Editing a nanobody against a plasmid stabilization protein

The target was a plasmid stabilization protein from Morganellaceae: MITISWEETAQTDREKIYLYFFEQAGLLLADEIDAKFVEMAELLKVTPYAGIKARNSPDERYRKLVVPHFPFIMLYRYDEDMENIKILRILHTARRIAGLF

The starting nanobody, numbered sequentially along its chain, was: DVQLVESGGGLVQAGGSLRLSCAASGFTFSSYSMYWGRQAPGKGREWVSGIIRDGDDFAYASSVKGRFTISRDNAKNTLYLQMNNLKPEDTALYYCARLAWVAGGRFTLYWGQGTQVTVSS

Here is the predicted structure of the unmutated complex.
């Protein structure tokens, strides 16, 4: 019964990534990458602890999940009591997370 | 209902310019990223340019970069494509598109009907 929600910041991240790959490689790859983000979010419904704890975050509920085959992480927060996962950001793997909270 | 209506196409000589417009209705225009695509005779649809809803980021296909400029006027619910230094290979049916959320959190593109651009040598 875990629900997924997407913060506006995560939606903006997806759009910027989509535009980037649209320009660099065309529609097919941009669609494939965005579909992977959605697939990984759906996977968290089954395995909400699949990501590792996000360092320098406000509390233990914040986690980062590495996206297979692409250089991105998905920053999310799992609220166990509300059975909700909120996707907060999608970031390039080299980016510092501490300044994003 | 979502509607995207392109205009401003026509016949132009190589080296000329055209400004395409896309009038949007049936949705909150300022909340959506917008795209231009084109389809030449005998070819599949090709990406041309995109602009995010905030207008902060935009991108161009390499074949049009430096010649085409995407812009938007959120007060008029209108997307624009200024096309300069047109070449015969720019001949195509040009479509605008809205990037939208669907169930399951996926993006999809909603395309307009298109406006014809023909560039003669």
């Amino acid at each position: 019964m875990i629900t997924i929600s997407w913060e506006e910041t995560a939606q903006t991240d997806r759009e910027k990534i989509y535009l980037y790959f649209f320009e660099q490689a065309g529609l097919l790859l941009a669609d494939e990458i965005d579909a992977k983000f959605v697939e990984m979010a759906e996977l968290l419904k089954v395995t909400p602890y699949a990501g590792i704890k996000a360092r320098n975050s406000p509390d233990e509920r914040y986690r980062k999940l590495v996206v297979p085959h692409f250089p991105f992480i998905m920053l999310y927060r799992y609220d166990e009591d509300m059975e909700n996962i909120k996707i907060l950001r999608i970031l390039h793997t080299a980016r510092r997370i501490a300044g994003l909270f | 209902d979502v509607q995207l209506v392109e205009s401003g196409g026509g016949l132009v000589q190589a080296g000329g310019s055209l400004r395409l417009s896309c009038a949007a209705s049936g949705f909150t225009f300022s909340s959506y990223s917008m795209y231009w695509g084109r389809q030449a005779p005998g070819k599949g649809r090709e990406w041309v340019s995109g602009i995010i809803r905030d207008g902060d980021d935009f991108a161009y296909a390499s074949s049009v970069k430096g010649r085409f400029t995407i812009s938007r006027d959120n007060a008029k619910n209108t997307l624009y494509l200024q096309m300069n230094n047109l070449k015969p290979e720019d001949t195509a049916l040009y479509y605008c598109a809205r990037l939208a959320w669907v169930a399951g959190g996926r993006f999809t593109l909603y395309w307009g009907q298109g406006t014809q651009v023909t560039v003669s040598s």

Nothing was measured in the lab, and every structure and outcome here is a computed prediction.

The first variant, Phe107Tyr in the binder's CDR3 loop, was expected to hurt. It added a hydroxyl to an aromatic ring, but neither this variant nor the start could be placed reliably on the target, so contacts could not explain the result. The start remained the working design.

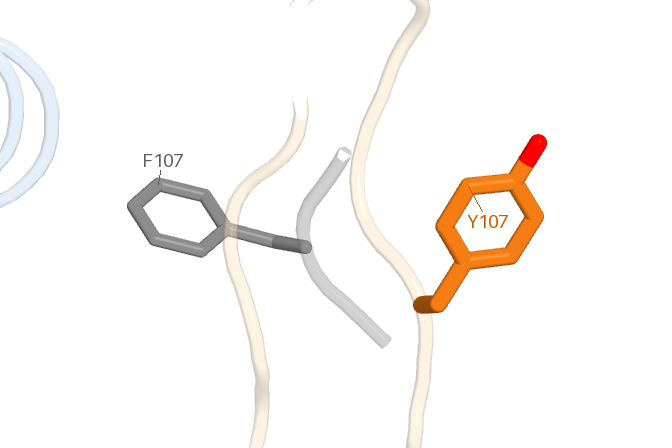
Phe107Tyr is shown with the old binder laid onto the new pose, the old side chain gray and the new one orange, while target residues, blue in close-ups, are too distant to appear. Dashes in these pictures mark polar contacts in a single prediction; the text counts only contacts that most of the models share.

Trp101Gln, also in CDR3, was expected to help. The binder now had a credible position on the target, with its Gln101 hydrogen bonding to target Gln11. A smaller, flexible amide may have suited this polar spot better than a bulky indole. This variant became the working design.

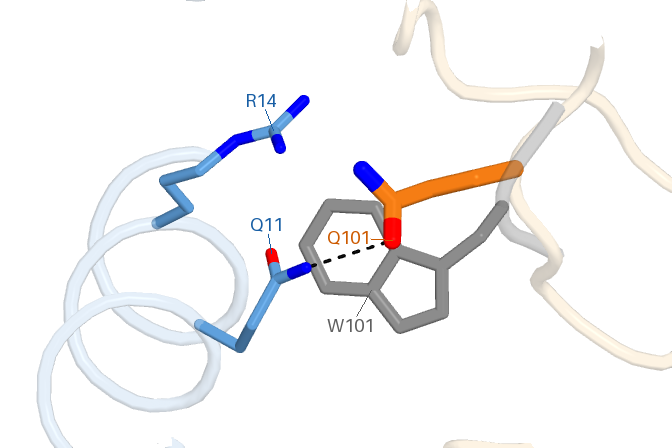
Trp101Gln is shown with target Gln11 and Arg14.

In CDR2, Ala59Lys was predicted to hurt. Lysine lay against target Leu19 and Glu23, as alanine had, without forming a salt bridge to the glutamate. Elsewhere the binder gained hydrogen bonds to target Thr12 and Asp34, while its Asp57 stopped packing against target Lys16. These mixed changes gave no clear cause, though the site may favor a small side chain. Alanine stayed.

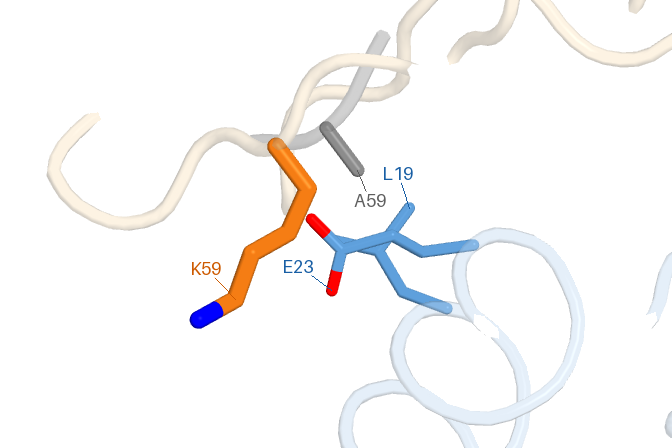
Ala59Lys is shown with target Leu19 and Glu23.

Phe107Pro was expected to hurt badly. The binder's phenylalanine had rested against target Arg14, Glu15, Tyr18 and Asp34, and with proline no reliable complex emerged. Proline removes the broad aromatic surface and constrains the backbone, either of which could have unsettled CDR3.

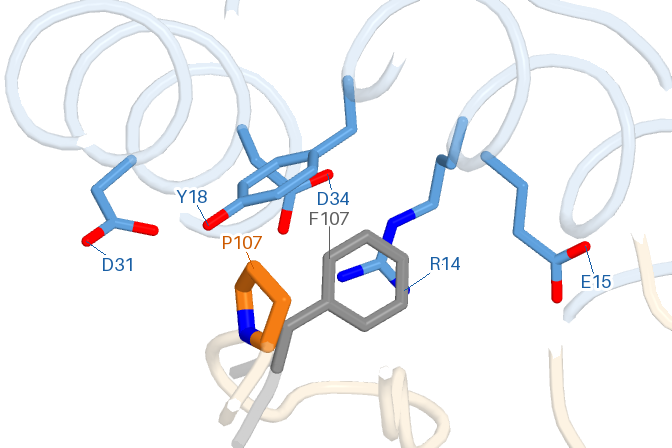
Phe107Pro is shown among target Arg14, Glu15, Tyr18, Asp31 and Asp34.

The prediction for Asp57Tyr, in CDR2, was that it would help. Aspartate had formed a salt bridge with target Lys16, whereas tyrosine leaned on target Leu19. Binder Trp47 and Leu109 gained packing against target Leu19 and Phe22, respectively, although binder Ile52 lost some of its own. Covering this hydrophobic patch may have been worth more than the charge pair. The edit joined the working design.

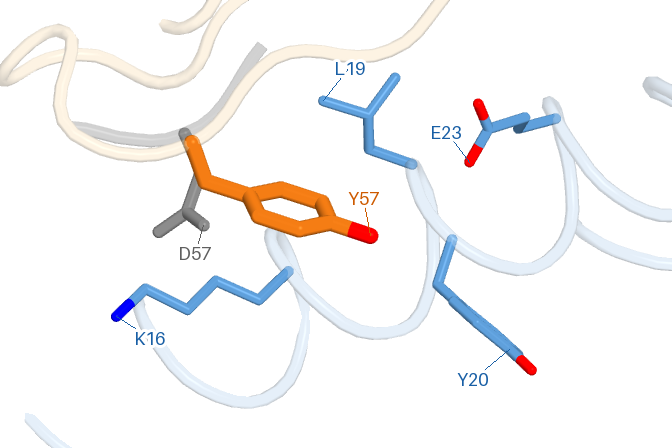
Asp57Tyr is shown with target Lys16, Leu19, Tyr20 and Glu23.

Leu109Lys, in CDR3, was expected to hurt and was set aside. It exchanged leucine's contact with target Phe22 for a hydrogen bond to target Tyr18, and binder Tyr35 also lost its hold on that phenylalanine. The new bond and some added packing elsewhere apparently did not make up for leaving the hydrophobic ring less covered.

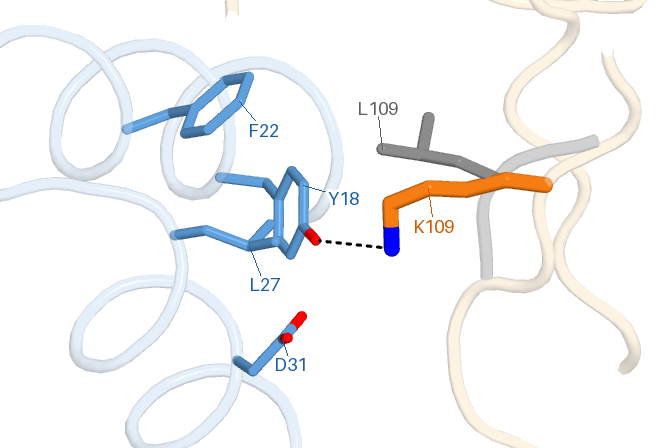
Leu109Lys is shown near target Tyr18, Phe22, Leu27 and Asp31.

Next came Arg53His in CDR2, which was expected to help. Arginine had made salt bridges with target Glu8 and Glu15. Histidine instead hydrogen bonded to target Thr12 and Glu15 and sat against the threonine. Exposed salt bridges compete with water, so a compact ring making short polar contacts may have been the better fit. The working design now carried Trp101Gln + Asp57Tyr + Arg53His.

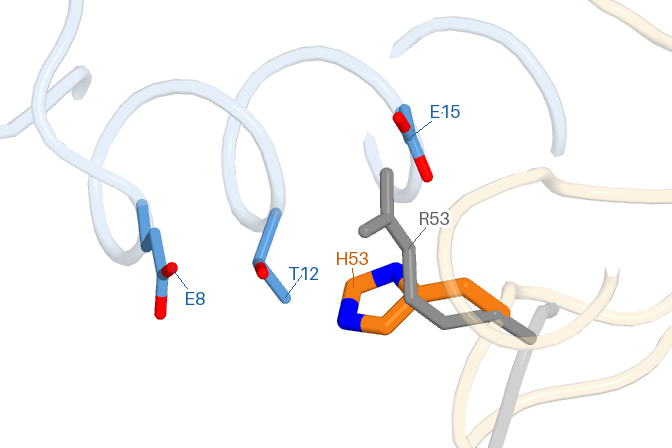
Arg53His is shown with target Glu8, Thr12 and Glu15.

Together, Tyr35Pro + Leu99Ile + Phe107Trp were predicted to hurt. Binder Tyr35, in CDR1, had covered target Tyr18, Leu19 and Phe22, and binder Leu99, in CDR3, had met target Tyr18. Neither replacement kept a steady contact. Binder Trp107 gained a hydrogen bond to target Asp34 but no longer lay against target Tyr18. All three positions thus let go of the same tyrosine, a plausible cause, though no single edit could be blamed. None was kept.

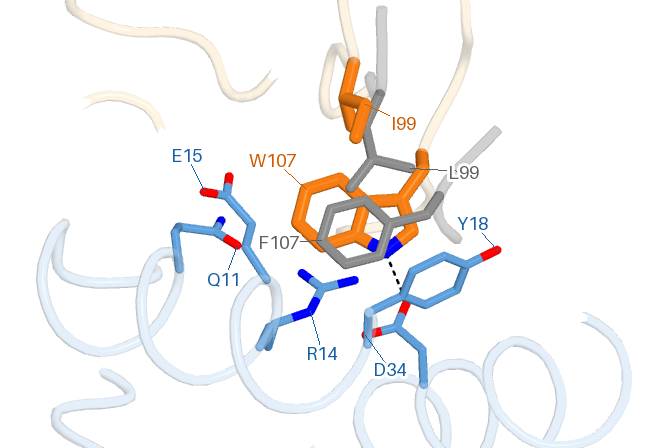
Phe107Trp and Leu99Ile are shown with target Gln11, Arg14, Glu15, Tyr18 and Asp34.

Tyr35Leu + Gly50Phe + Leu109Arg was expected to hurt severely, and the variant had no dependable placement on the target. It removed the binder's well-packed Tyr35 ring, added bulk where a CDR2 glycine had only grazed target Leu19, and put a charge beside target Phe22. Any of these could have disturbed the hydrophobic patch, and their effects could not be separated.

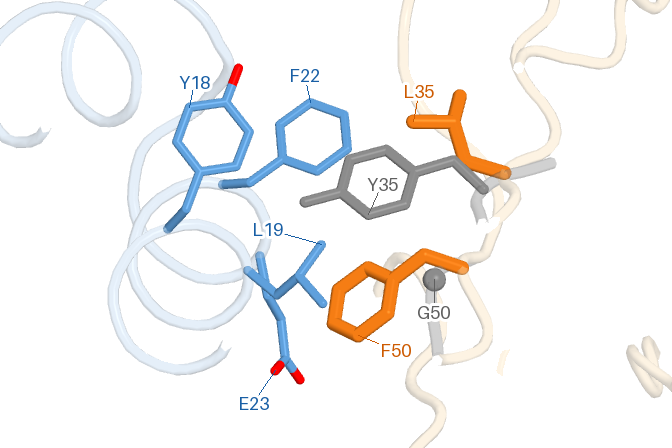
Tyr35Leu and Gly50Phe are shown with target Tyr18, Leu19, Phe22 and Glu23.

Ser33Ala, in CDR1, was expected to make little difference. Serine's hydrogen bond to target Glu15 gave way to simple packing, while binder His53 added packing and a backbone hydrogen bond to the same glutamate. That may have compensated for the missing hydroxyl. The working design kept serine.

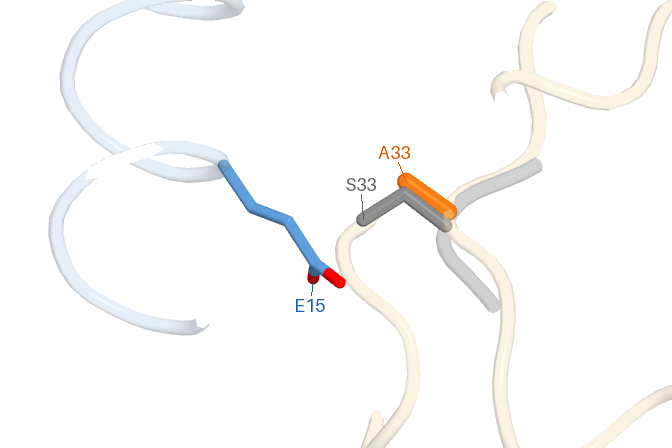
Ser33Ala is shown beside target Glu15.

The reversal Tyr57Asp was predicted to hurt. Tyrosine, which by now touched both target Lys16 and Leu19, gave way to an aspartate that restored the salt bridge to the lysine. Target Leu19 lost contact with binder positions 57 and 47, though it gained binder Ile52. This again suggested that the ring's packing outweighed the charge pair, and tyrosine stayed.

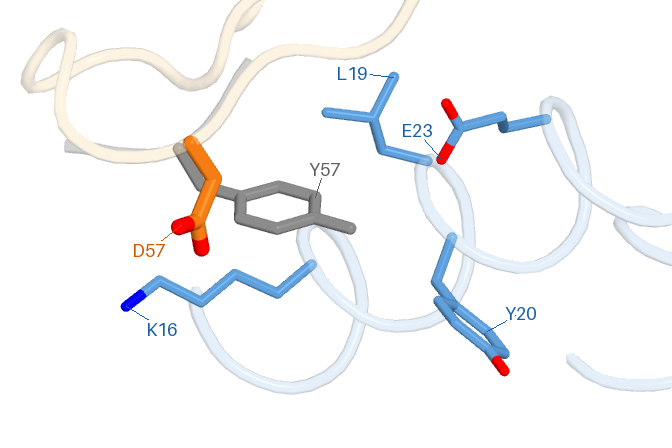
Tyr57Asp is shown with target Lys16, Leu19, Tyr20 and Glu23.

Ala59His was expected to hurt a great deal. Alanine had fitted against target Leu19 and Glu23, but with histidine the complex could not be modelled with confidence. Taken with the lysine variant, this suggested little room for more than a methyl group.

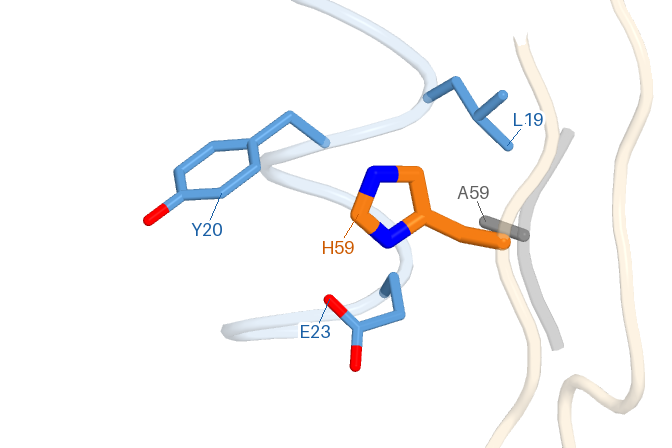
Ala59His is shown with target Leu19, Tyr20 and Glu23.

Shortening a CDR3 side chain with Leu99Val was expected to hurt. Leucine had reached target Tyr18, whereas valine only brushed target Glu15. Binder Tyr35 also came away from target Tyr18 and Phe22, and binder Trp47 shifted its contacts toward target Tyr18 and Leu27. Leucine's length and shape seemed to support its neighbors' packing as well as its own, and it was retained.

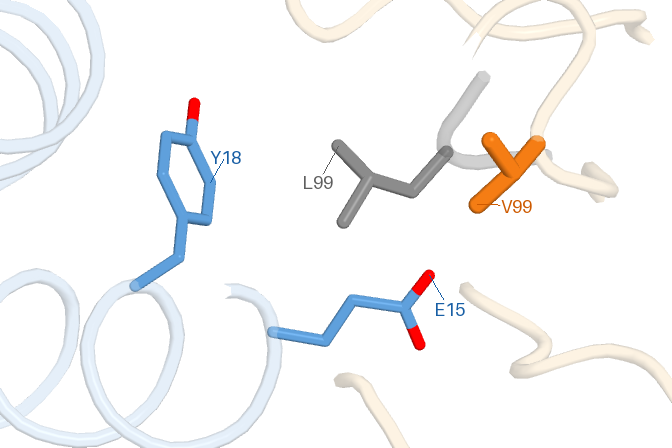
Leu99Val is shown with target Glu15 and Tyr18.

Gly105Asp, in CDR3, was predicted to hurt greatly. The backbone hydrogen bond to target Arg14 survived, so the contacts did not explain the drop. Glycine allows backbone shapes that other residues resist, and the loop may have needed that freedom or had no place for a charge.

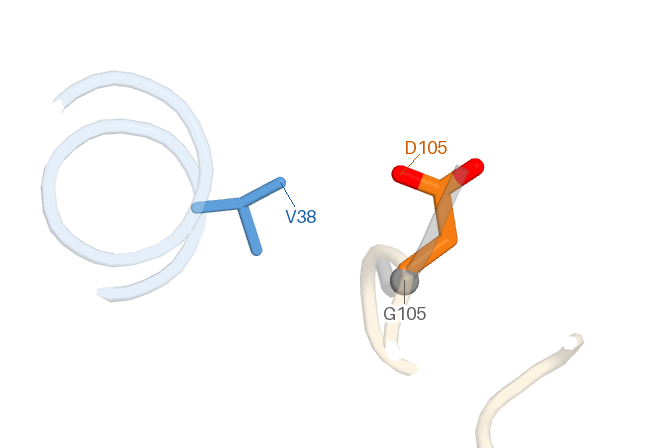
Gly105Asp is shown near target Val38.

With Ser33Asp, the expectation was that the edit would hurt sharply. Serine had hydrogen bonded to target Glu15, and the aspartate variant had no trustworthy pose. Since alanine had been tolerated, repulsion between two neighboring carboxylates, or the added bulk, was a likelier cause than the lost hydroxyl.

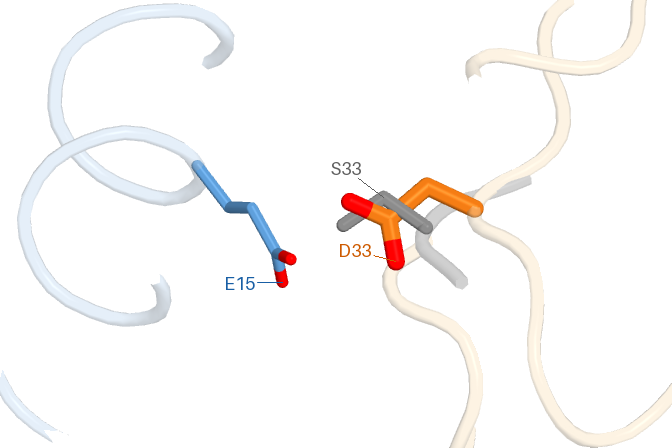
Ser33Asp is shown beside target Glu15.

Ile52Asp, in CDR2, was expected to hurt badly as well. Isoleucine had lain against target Glu15 and Lys16, and without it the binder's position became uncertain. Even charged residues offer nonpolar stems for packing. Aspartate probably covered those poorly while bringing a like charge close to the glutamate.

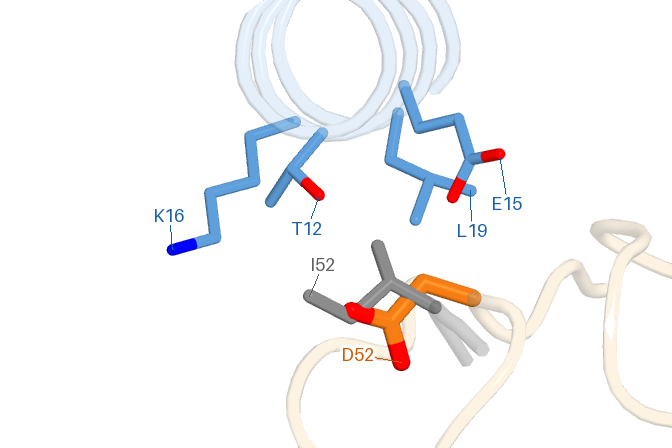
Ile52Asp is shown among target Thr12, Glu15, Lys16 and Leu19.

Leu99Thr was predicted to hurt severely. Like valine, threonine lost target Tyr18 and only skimmed target Glu15, and binder Tyr35 again parted from target Tyr18 and Phe22. Threonine and valine are similar in shape, so the larger penalty may have reflected a hydroxyl placed in hydrophobic surroundings.

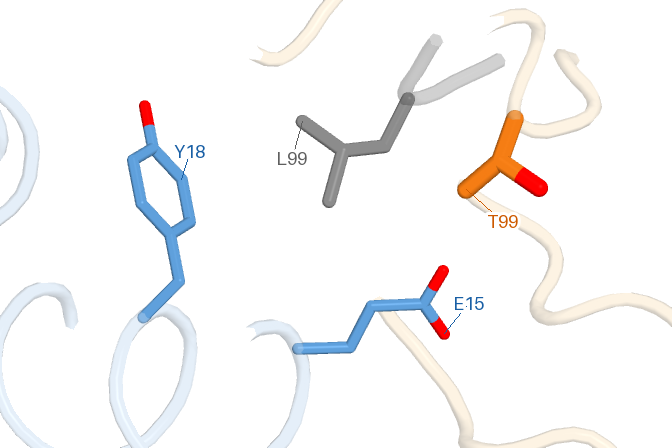
Leu99Thr is shown with target Glu15 and Tyr18.

The combination Tyr57Glu + Ala59Leu + Gly105Glu was expected to hurt heavily. The old residues had contacted target Lys16, Leu19, Glu23 and Arg14, and the variant gave no convincing complex. Losing the ring at binder position 57, enlarging 59 and putting an acid at 105 each echoed an unfavorable single edit, but their shares here were unknown. The working design was unchanged.

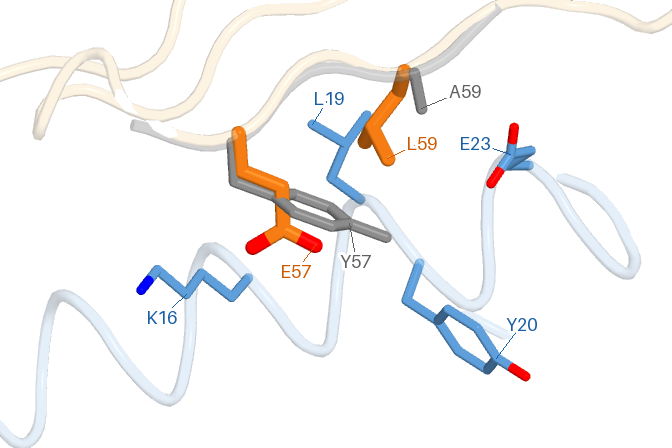
Tyr57Glu and Ala59Leu are shown with target Lys16, Leu19, Tyr20 and Glu23, with the variant laid onto the earlier design's pose.

Tyr57Asp + Phe58Tyr + Val102Asp was expected to help, and it became the working design. Binder Asp57 still touched target Lys16 but not Leu19. In CDR2, binder position 58 only grazed target Leu19 with either ring, and in CDR3, position 102 had no lasting target contact before or after. Elsewhere, binder His53 gained packing against target Glu15 and the backbone of binder Phe107 hydrogen bonded to target Asp34, while binder Trp47 left target Leu19. Because Tyr57Asp alone had been predicted to hurt, the gain presumably depended on one or both of its companions, perhaps through loop shape. The edited residues' own contacts did not explain it.

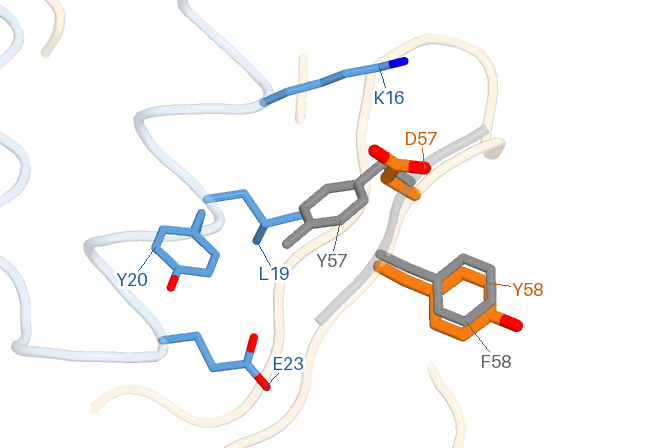
Tyr57Asp and Phe58Tyr are shown with target Lys16, Leu19, Tyr20 and Glu23.

That variant was the best overall, ranking far above the start with a confidently predicted interface. It differed from the start by Arg53His + Phe58Tyr + Trp101Gln + Val102Asp.

Its sequence was: DVQLVESGGGLVQAGGSLRLSCAASGFTFSSYSMYWGRQAPGKGREWVSGIIHDGDDYAYASSVKGRFTISRDNAKNTLYLQMNNLKPEDTALYYCARLAQDAGGRFTLYWGQGTQVTVSS

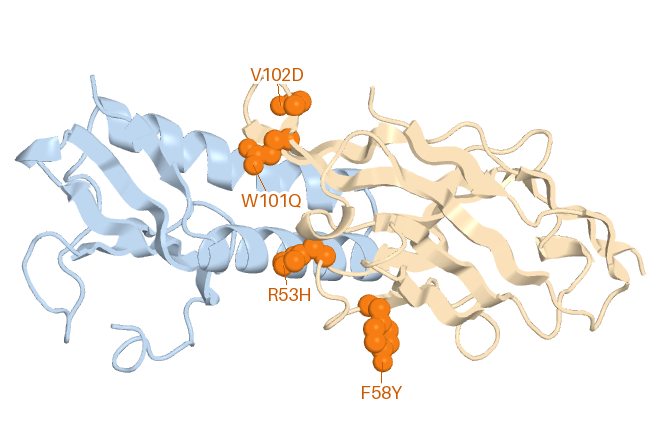
The whole final complex is shown with the target pale blue, the binder pale orange and the side chains that differ from the start as orange spheres.

The predictions favored a binder that covered the target's helical patch of Tyr18, Leu19 and Phe22 with aromatic and aliphatic side chains. Binder Tyr35, Ile52, Leu99, Phe107, Leu109 and framework Trp47 did that work. Shape mattered, with leucine preferred over valine or threonine at 99, and phenylalanine over tyrosine or proline at 107. Small residues were favored at two other binder positions, alanine at 59 and glycine at 105.

Around that patch, the predictions favored compact, neutral polar groups: histidine at binder position 53 and serine at 33 facing target Glu15, with alanine about as good at 33, and glutamine over tryptophan at 101. The backbones of binder Gly105 and Phe107 hydrogen bonded to target Arg14 and Asp34, respectively. Binder Lys65 paired with target Glu23 and binder Arg106 rested on target Ala35 and Val38, though neither was varied. At binder position 57, tyrosine was favored as a single edit, and aspartate came out ahead only alongside Tyr58 and Asp102. The changes to avoid in the binder, by these predictions, were acids at 33, 52 and 105, larger side chains at 59, and a positive charge in place of Leu109.